Biochemist: A helical tyrosine sits amid the site where this nanobody meets its target, a YopX protein domain-containing protein from Clostridium.

The target is: MISFKTMWEDVSGLITREEIDDIEIIEKYKDGFVVRHSEGNCFVNKNDFIDVWCNILYFKEMPKNQIFNGPRESFKYVYAVMKNLPYIKDNAEVIRLVE

The starting nanobody is: QVQLQESGGGLVQPGGSLRLSCAASGFTDDDYLEYWVRQAPEKGLEWVSTILPYSGITYYKDSVKGRFTVSRDNAKNTLYLQMNSLKPEDAAQYYCAKERIEDLPFSPSGTDADYRGQGTQVTVSS

Predicted structure:
């Protein structure tokens, strides 16, 4: 079972190895990172990952409607990172853990 | 020191309403996932509802969607479950639960919760 701590370490590895193509991460901190966007820079907090991770674990999936149309603008950046994890399956409607 | 105290259970008729409260005390400033579970005599412990710690997004077991509402009052450190249109199948001992965020994964049933209260009984009589 993949823990949040392990997932967060894997995210750090993805950022360090520059394995995230959809967004430009310009600064990395212990508890988040900064993304450059045409409409300004955005800080993506570790807490945003906690919320998405809890959703996937509790309900097997996170709906893309909640990612892109949900209460947090940062969720789309969380998605851009998490879809690169080997245990995350990405399809048109949801992201979820591979079995 | 650390305690969860459920209250607000009782006896209601089908279609009635109850509001459960879960007061938390003695907890540190660590981050916890908070949720409701219930135990009926024939089903064992089952998950009912969760509220995400930062976004406040709520999730419900399919059978209670549209009837139950989970909420939090951070100032009072209290979790609520508003239960409307109660049915006989909702009768159970209801527990609130907490689990440390950094130690997730979690069990969907809540059987491995780090903390769980003593529960409050909800009875729905025909």
């Amino acid at each position: 079972m993949i823990s949040f701590k392990t997932m967060w370490e894997d995210v750090s590895g993805l950022i360090t190895r520059e394995e995230i193509d959809d967004i430009e991460i310009i600064e990395k901190y212990k508890d988040g990172f900064v993304v450059r966007h045409s409409e300004g820079n955005c800080f993506v907090n570790k807490n945003d990952f906690i919320d998405v991770w809890c959703n996937i674990l509790y309900f097997k999936e996170m709906p893309k409607n909640q990612i892109f149309n949900g209460p947090r603008e940062s969720f789309k950046y969380v998605y851009a990172v998490m879809k690169n994890l080997p245990y995350i399956k990405d399809n048109a409607e949801v992201i979820r853990l591979v079995e | 020191q650390v305690q969860l105290q459920e209250s607000g259970g009782g006896l209601v008729q089908p279609g009635g309403s109850l509001r459960l409260s879960c007061a938390a005390s003695g907890f540190t400033d660590d981050d916890y996932l908070e949720y409701w579970v219930r135990q009926a005599p024939e089903k064992g412990l089952e998950w009912v509802s969760t509220i995400l710690p930062y976004s406040g997004i709520t999730y419900y077991k399919d059978s209670v969607k549209g009837r139950f509402t989970v909420s939090r009052d951070n100032a009072k450190n209290t979790l609520y479950l508003q239960m409307n249109s109660l049915k006989p199948e909702d009768a159970a001992q209801y527990y609130c639960a907490k689990e440390r965020i950094e130690d997730l994964p979690f069990s969907p049933s809540g059987t491995d919760a780090d903390y769980r209260g003593q529960g409050t009984q909800v009875t729905v009589s025909s």

How do they fit together?

Structural biologist: Every structure and outcome here is a computed prediction, untested by experiment. Numbering is sequential along each chain, with no antibody scheme. That tyrosine is target Y58, contacted by binder L33, W47, T50 and F106. The binder's CDR2 loop hydrogen bonds to target D51 and N55, while CDR3 reaches target M1, I50 and L57.

Biochemist: Each trial edits the best binder so far, the incumbent. What does T111→V do?

Structural biologist: It ranks about level with the start, which stays the incumbent. Neither side chain at this CDR3 position keeps a steady hold on the target, so exchanging a hydroxyl for a methyl probably matters little.

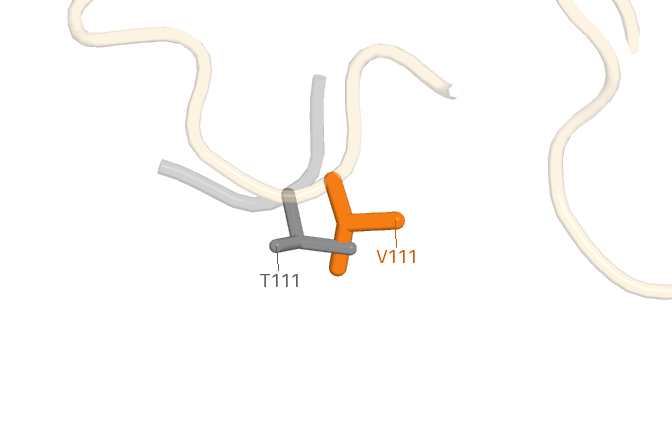
Binder edit T111→V, old side chain gray and new orange, with no target residue (blue in other close-ups) near enough to draw. Only one of the repeated predictions is pictured each time, with dashes for its possible hydrogen bonds; the discussion ignores those that don't recur across predictions.

Biochemist: And L52→R, in CDR2?

Structural biologist: That is predicted to weaken binding. Leucine rests against target D51, but the arginine variant cannot be placed reliably. An acidic neighbour might seem to invite arginine, yet its long, charged side chain may not fit here.

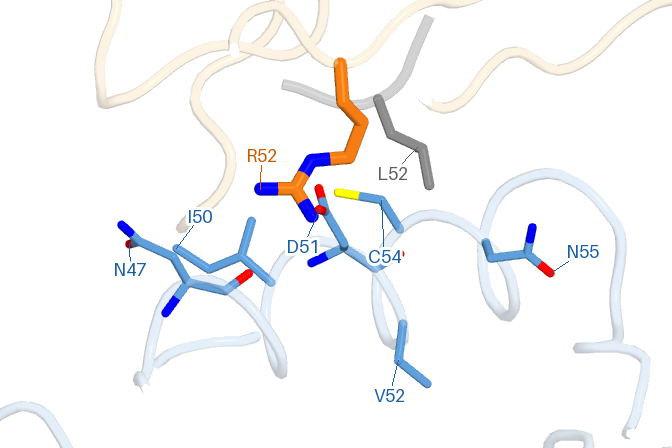
L52→R laid onto the earlier design's pose, with target I50, D51, C54 and N55.

Biochemist: What about L52→M with G110→R?

Structural biologist: The pair ranks higher and becomes the incumbent. Where leucine touched target D51, methionine lies against C54 and N55, perhaps because its flexible, unbranched chain can follow the helix. In CDR3, glycine had no lasting contact, whereas arginine lies against target Y58 and F59, and aromatic rings generally suit its flat guanidinium group. Binder S55 also gains packing against target D51 and F75. Either edit, or both, could be responsible.

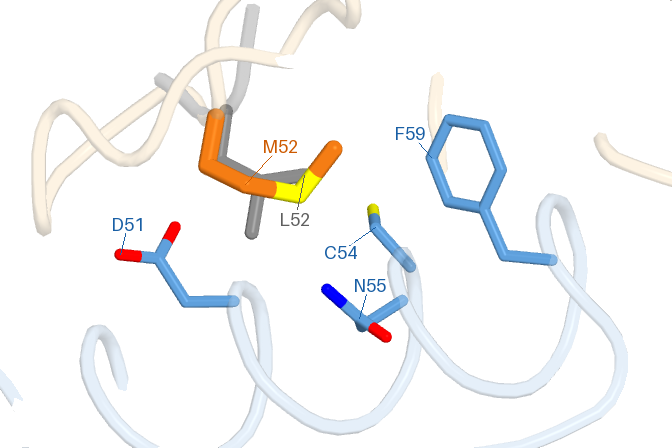
L52→M beside target D51, C54, N55 and F59.

Biochemist: How does T50→H fare with R110→G?

Structural biologist: It scores far below the incumbent. Binder T50 only grazed target F59, and glycine removes the arginine that lay on target Y58 and F59. Histidine might also crowd those rings, but there is no trustworthy pose to show it.

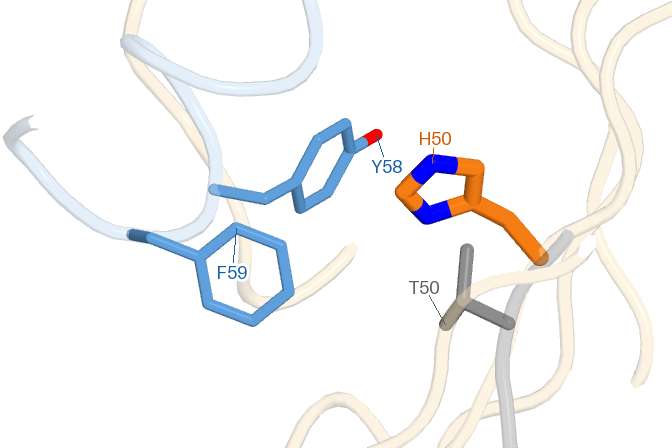
T50→H beside target Y58 and F59.

Biochemist: And M52→G with R110→Q?

Structural biologist: This variant is predicted to bind worse. Its placement is uncertain, so I can only infer the cost: glycine has no side chain to cover target C54 and N55, and glutamine offers target Y58 and F59 less reach and no charge.

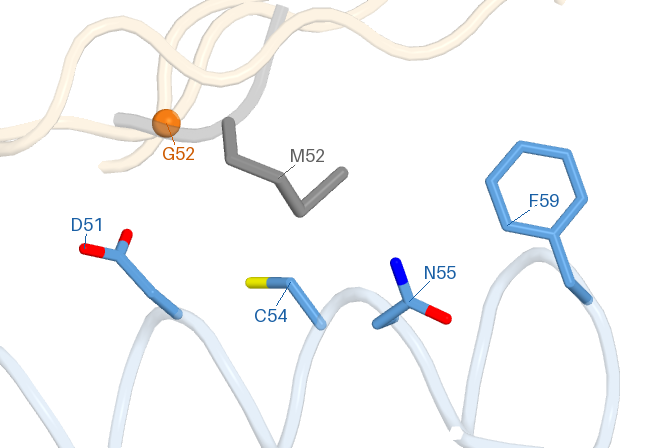
M52→G with target D51, C54, N55 and F59.

Biochemist: What happens with D31→T, M52→L, Y54→R and F106→D together?

Structural biologist: They rank far lower, and no dependable pose emerges. In the incumbent, binder D31 touches target I50, M52 covers target C54 and N55, and F106 meets target L57. Binder Y54 lies across target N47, I50 and D51, its backbone hydrogen bonding to D51 and R72. With all three loops altered, no single edit can be blamed.

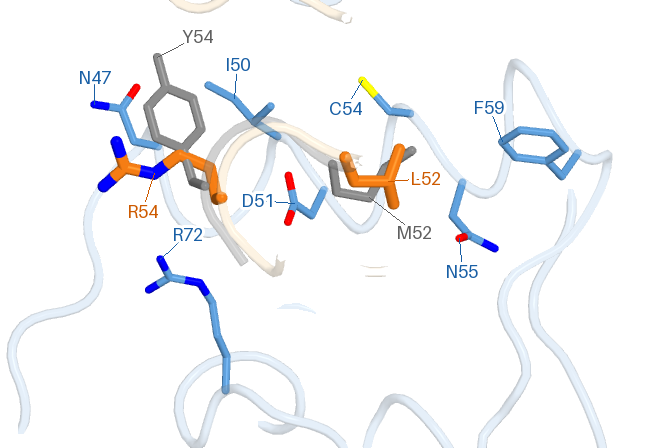
Y54→R and M52→L with target N47, I50, D51, C54, N55 and R72.

Biochemist: What about P53→H alone?

Structural biologist: It is predicted to weaken binding greatly. This CDR2 proline only brushes target I50 and D51, and the variant has no reliable placement. Proline restricts the backbone, so it may shape the loop for its neighbours, or histidine may simply be too large.

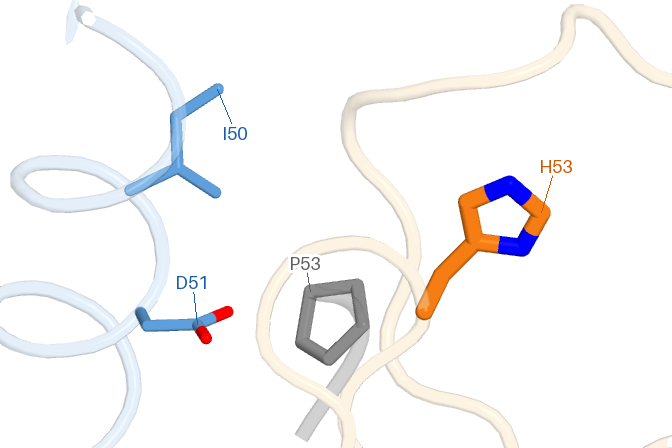
P53→H overlaid on the earlier design's pose, with target I50 and D51.

Biochemist: And F106→R, in CDR3?

Structural biologist: It scores above the incumbent and is carried forward. Phenylalanine leaned on target L57, while arginine lies against target M1. That swap alone doesn't explain the gain, though a flexible, charged side chain may suit a partly exposed spot by the target's chain end.

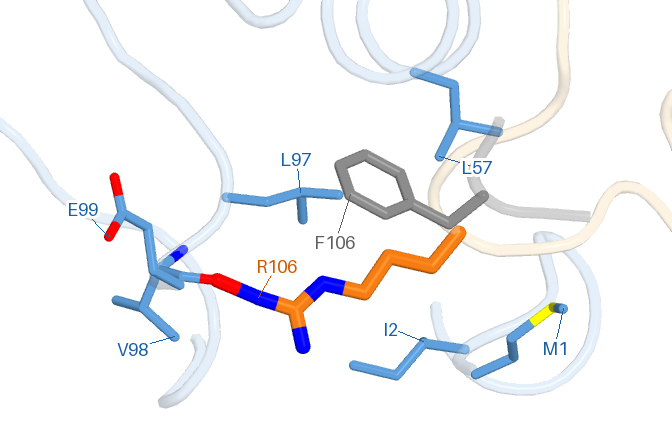
F106→R with target M1, I2, L57 and E99.

Biochemist: How do D31→Y, Y54→R, I101→V and R106→N do?

Structural biologist: Together they rank lower, despite new contacts. Binder Y31 adds target N47, V101 adds target F4, and N106 hydrogen bonds to the backbone of target I2. Binder R54 forms a salt bridge with target D48, but loses the backbone hydrogen bond to target R72 and brings a positive charge close to it. That repulsion may offset the gains, although the edits can't be separated.

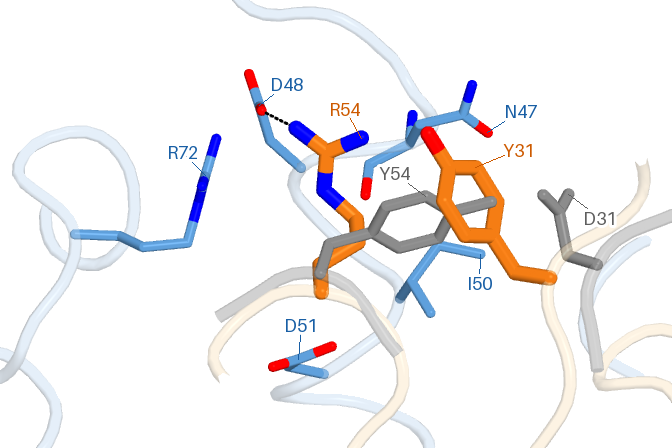
Y54→R and D31→Y with target N47, D48, I50, D51 and R72.

Biochemist: What of M52→I with S107→F?

Structural biologist: The variant is predicted to bind worse. Isoleucine keeps target C54 but trades N55 for D51, while binder position 107 has no stable contact either way. Binder W47 gains target Y58, but Y54 loses its hydrogen bond to target R72, I101 loses target C54, and R110 loses target F59. Isoleucine branches near the backbone, which might shift how the loops sit.

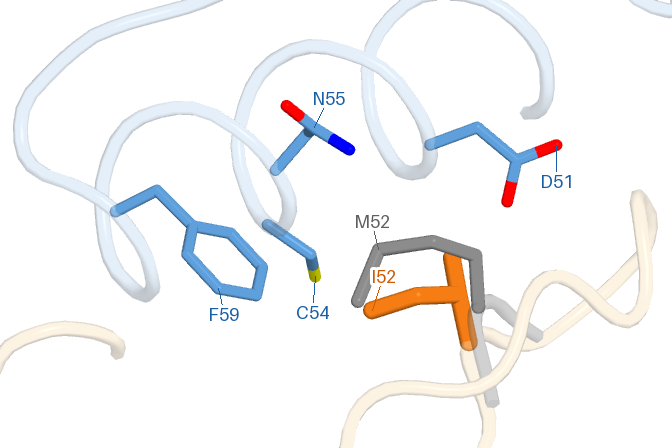
M52→I beside target D51, C54, N55 and F59.

Biochemist: And E102→Q with R106→Y?

Structural biologist: That scores below the incumbent. Tyrosine touches target M1 as arginine did. Binder E102 skims target S3, F4, K5 and K46, whereas glutamine skims only F4 and K5. Losing a negative charge near lysines could matter, but these small contact changes don't settle it.

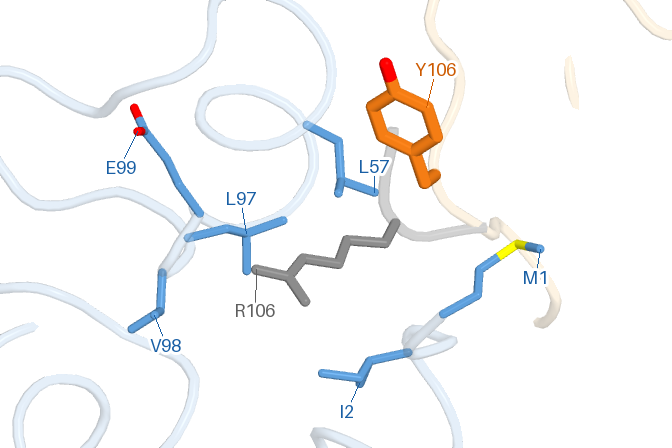
R106→Y with target M1, I2, L57 and E99.

Biochemist: What comes of M52→L, E99→R, R106→L and R110→G?

Structural biologist: They are predicted to weaken binding sharply. Binder L52 leaves target C54 and N55 for D51. Around target Y58, the hydrogen bond from binder E99 disappears and G110 hardly reaches the ring, although binder W47 and L106 now touch it, the latter leaving target M1. Binder I57 also loses target Q66, and I101 loses target C54. The scattered losses plausibly outweigh the new packing.

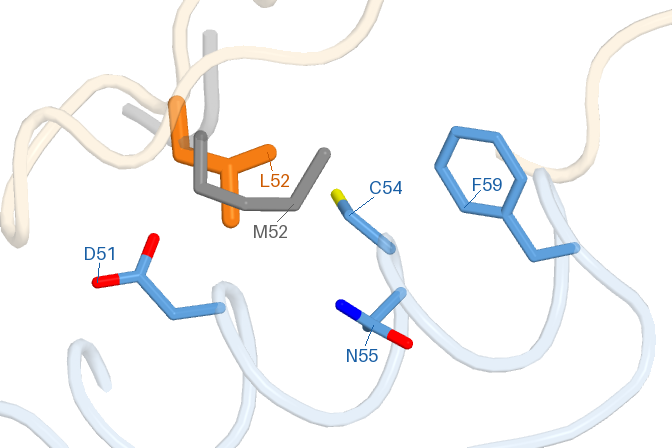
M52→L with target D51, C54, N55 and F59.

Biochemist: How about D31→F and L33→V, in CDR1?

Structural biologist: The pair ranks lower. Each keeps its old partner, with F31 adding target N47 to I50 and V33 adding target C54 to Y58. Binder P53 gains target C54 too. However, binder Y54 loses its packing on target I50 and D51, and I57 loses target Q66, suggesting that CDR1 gains at the expense of CDR2.

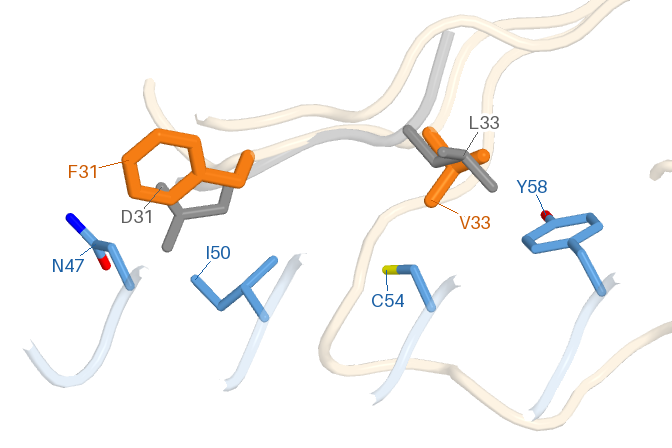
L33→V and D31→F with target N47, I50, C54 and Y58.

Biochemist: And I57→V, in CDR2?

Structural biologist: It is predicted to bind worse. Isoleucine spans target Q66, P71 and F75, while valine, one carbon smaller, reaches only P71. This patch appears to need the longer hydrophobic side chain.

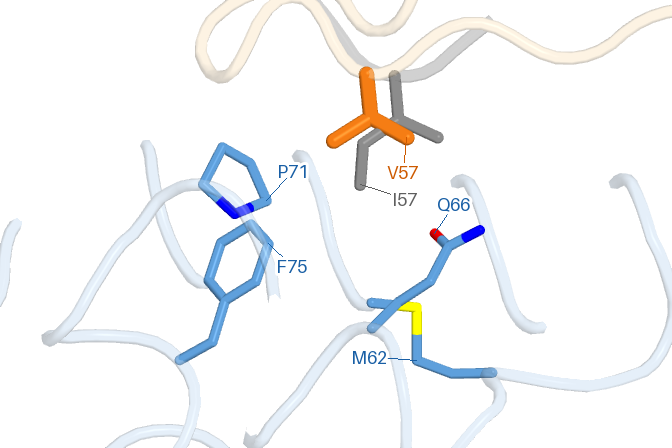
I57→V with target M62, Q66, P71 and F75.

Biochemist: What does P53→E do alongside S109→M?

Structural biologist: The variant scores far below the incumbent and cannot be positioned with confidence. Binder S109 had no regular contact, and P53 sat lightly against target I50 and D51. Glutamate might be repelled by D51, but losing the compact, rigid proline would fit the histidine result too. The second edit may also contribute.

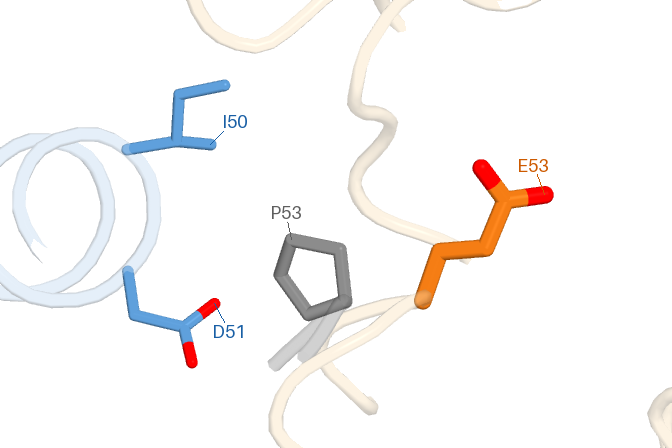
P53→E superimposed on the earlier design's pose, with target I50 and D51.

Biochemist: And E99→I, R100→N, S109→D and T111→V?

Structural biologist: These are predicted to strengthen binding greatly, and all are kept. The contacts don't explain it. None of the new CDR3 residues steadily touches the target, and the hydrogen bond from binder E99 to target Y58 is gone. Binder W47 gains packing on Y58, but it does so in lower-ranked variants as well. The edits may favor a CDR3 shape that fits the site. Only T111→V has a trial of its own, and it makes no evident difference in the starting design.

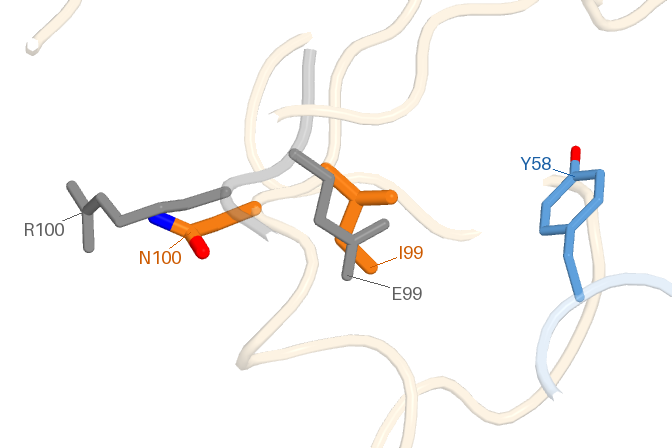
E99→I and R100→N with target Y58.

Biochemist: Which design is best overall?

Structural biologist: That one, which ranks far higher than the start and has a confidently predicted interface. It carries L52→M, E99→I, R100→N, F106→R, S109→D, G110→R and T111→V.

Its sequence is: QVQLQESGGGLVQPGGSLRLSCAASGFTDDDYLEYWVRQAPEKGLEWVSTIMPYSGITYYKDSVKGRFTVSRDNAKNTLYLQMNSLKPEDAAQYYCAKINIEDLPRSPDRVDADYRGQGTQVTVSS

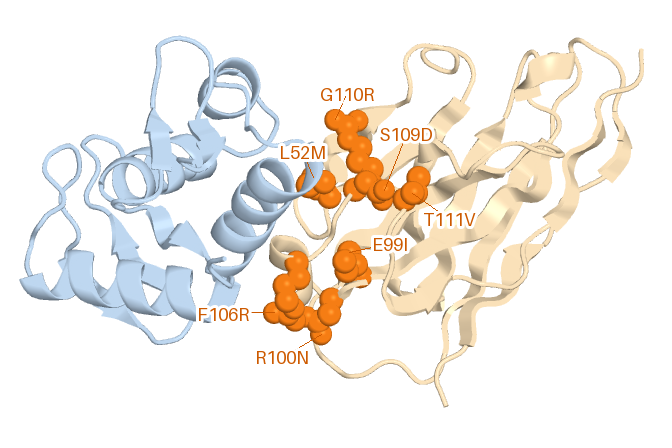
The final complex, target pale blue and binder pale orange, with side chains that differ from the start as orange spheres.

Biochemist: So what does this target want from a binder?

Structural biologist: The predictions favor close packing along its helix. Target Y58 and F59 take binder W47, T50 and the long, cationic R110, with L33 and Y35 also against Y58. Target C54 and N55 suit a flexible methionine at binder position 52. Binder S55 and Y59 supply hydroxyls for hydrogen bonds to target D51 and N55, aromatic Y54 covers target N47 and I50, and a full-sized isoleucine at 57 reaches target Q66, P71 and F75. In CDR3, hydrophobic I101, L104 and P105 span the helix and the target's N-terminus, E102 meets target K5, and arginine is preferred to phenylalanine at 106.

They disfavor replacing binder P53, shortening I57 or putting arginine at 52. Less certainly, since those edits come in groups, they disfavor enlarging T50, putting arginine at 54 or removing R110. Extra contacts alone don't ensure better predicted binding, and CDR3 positions that never steadily touch the target are worth varying too.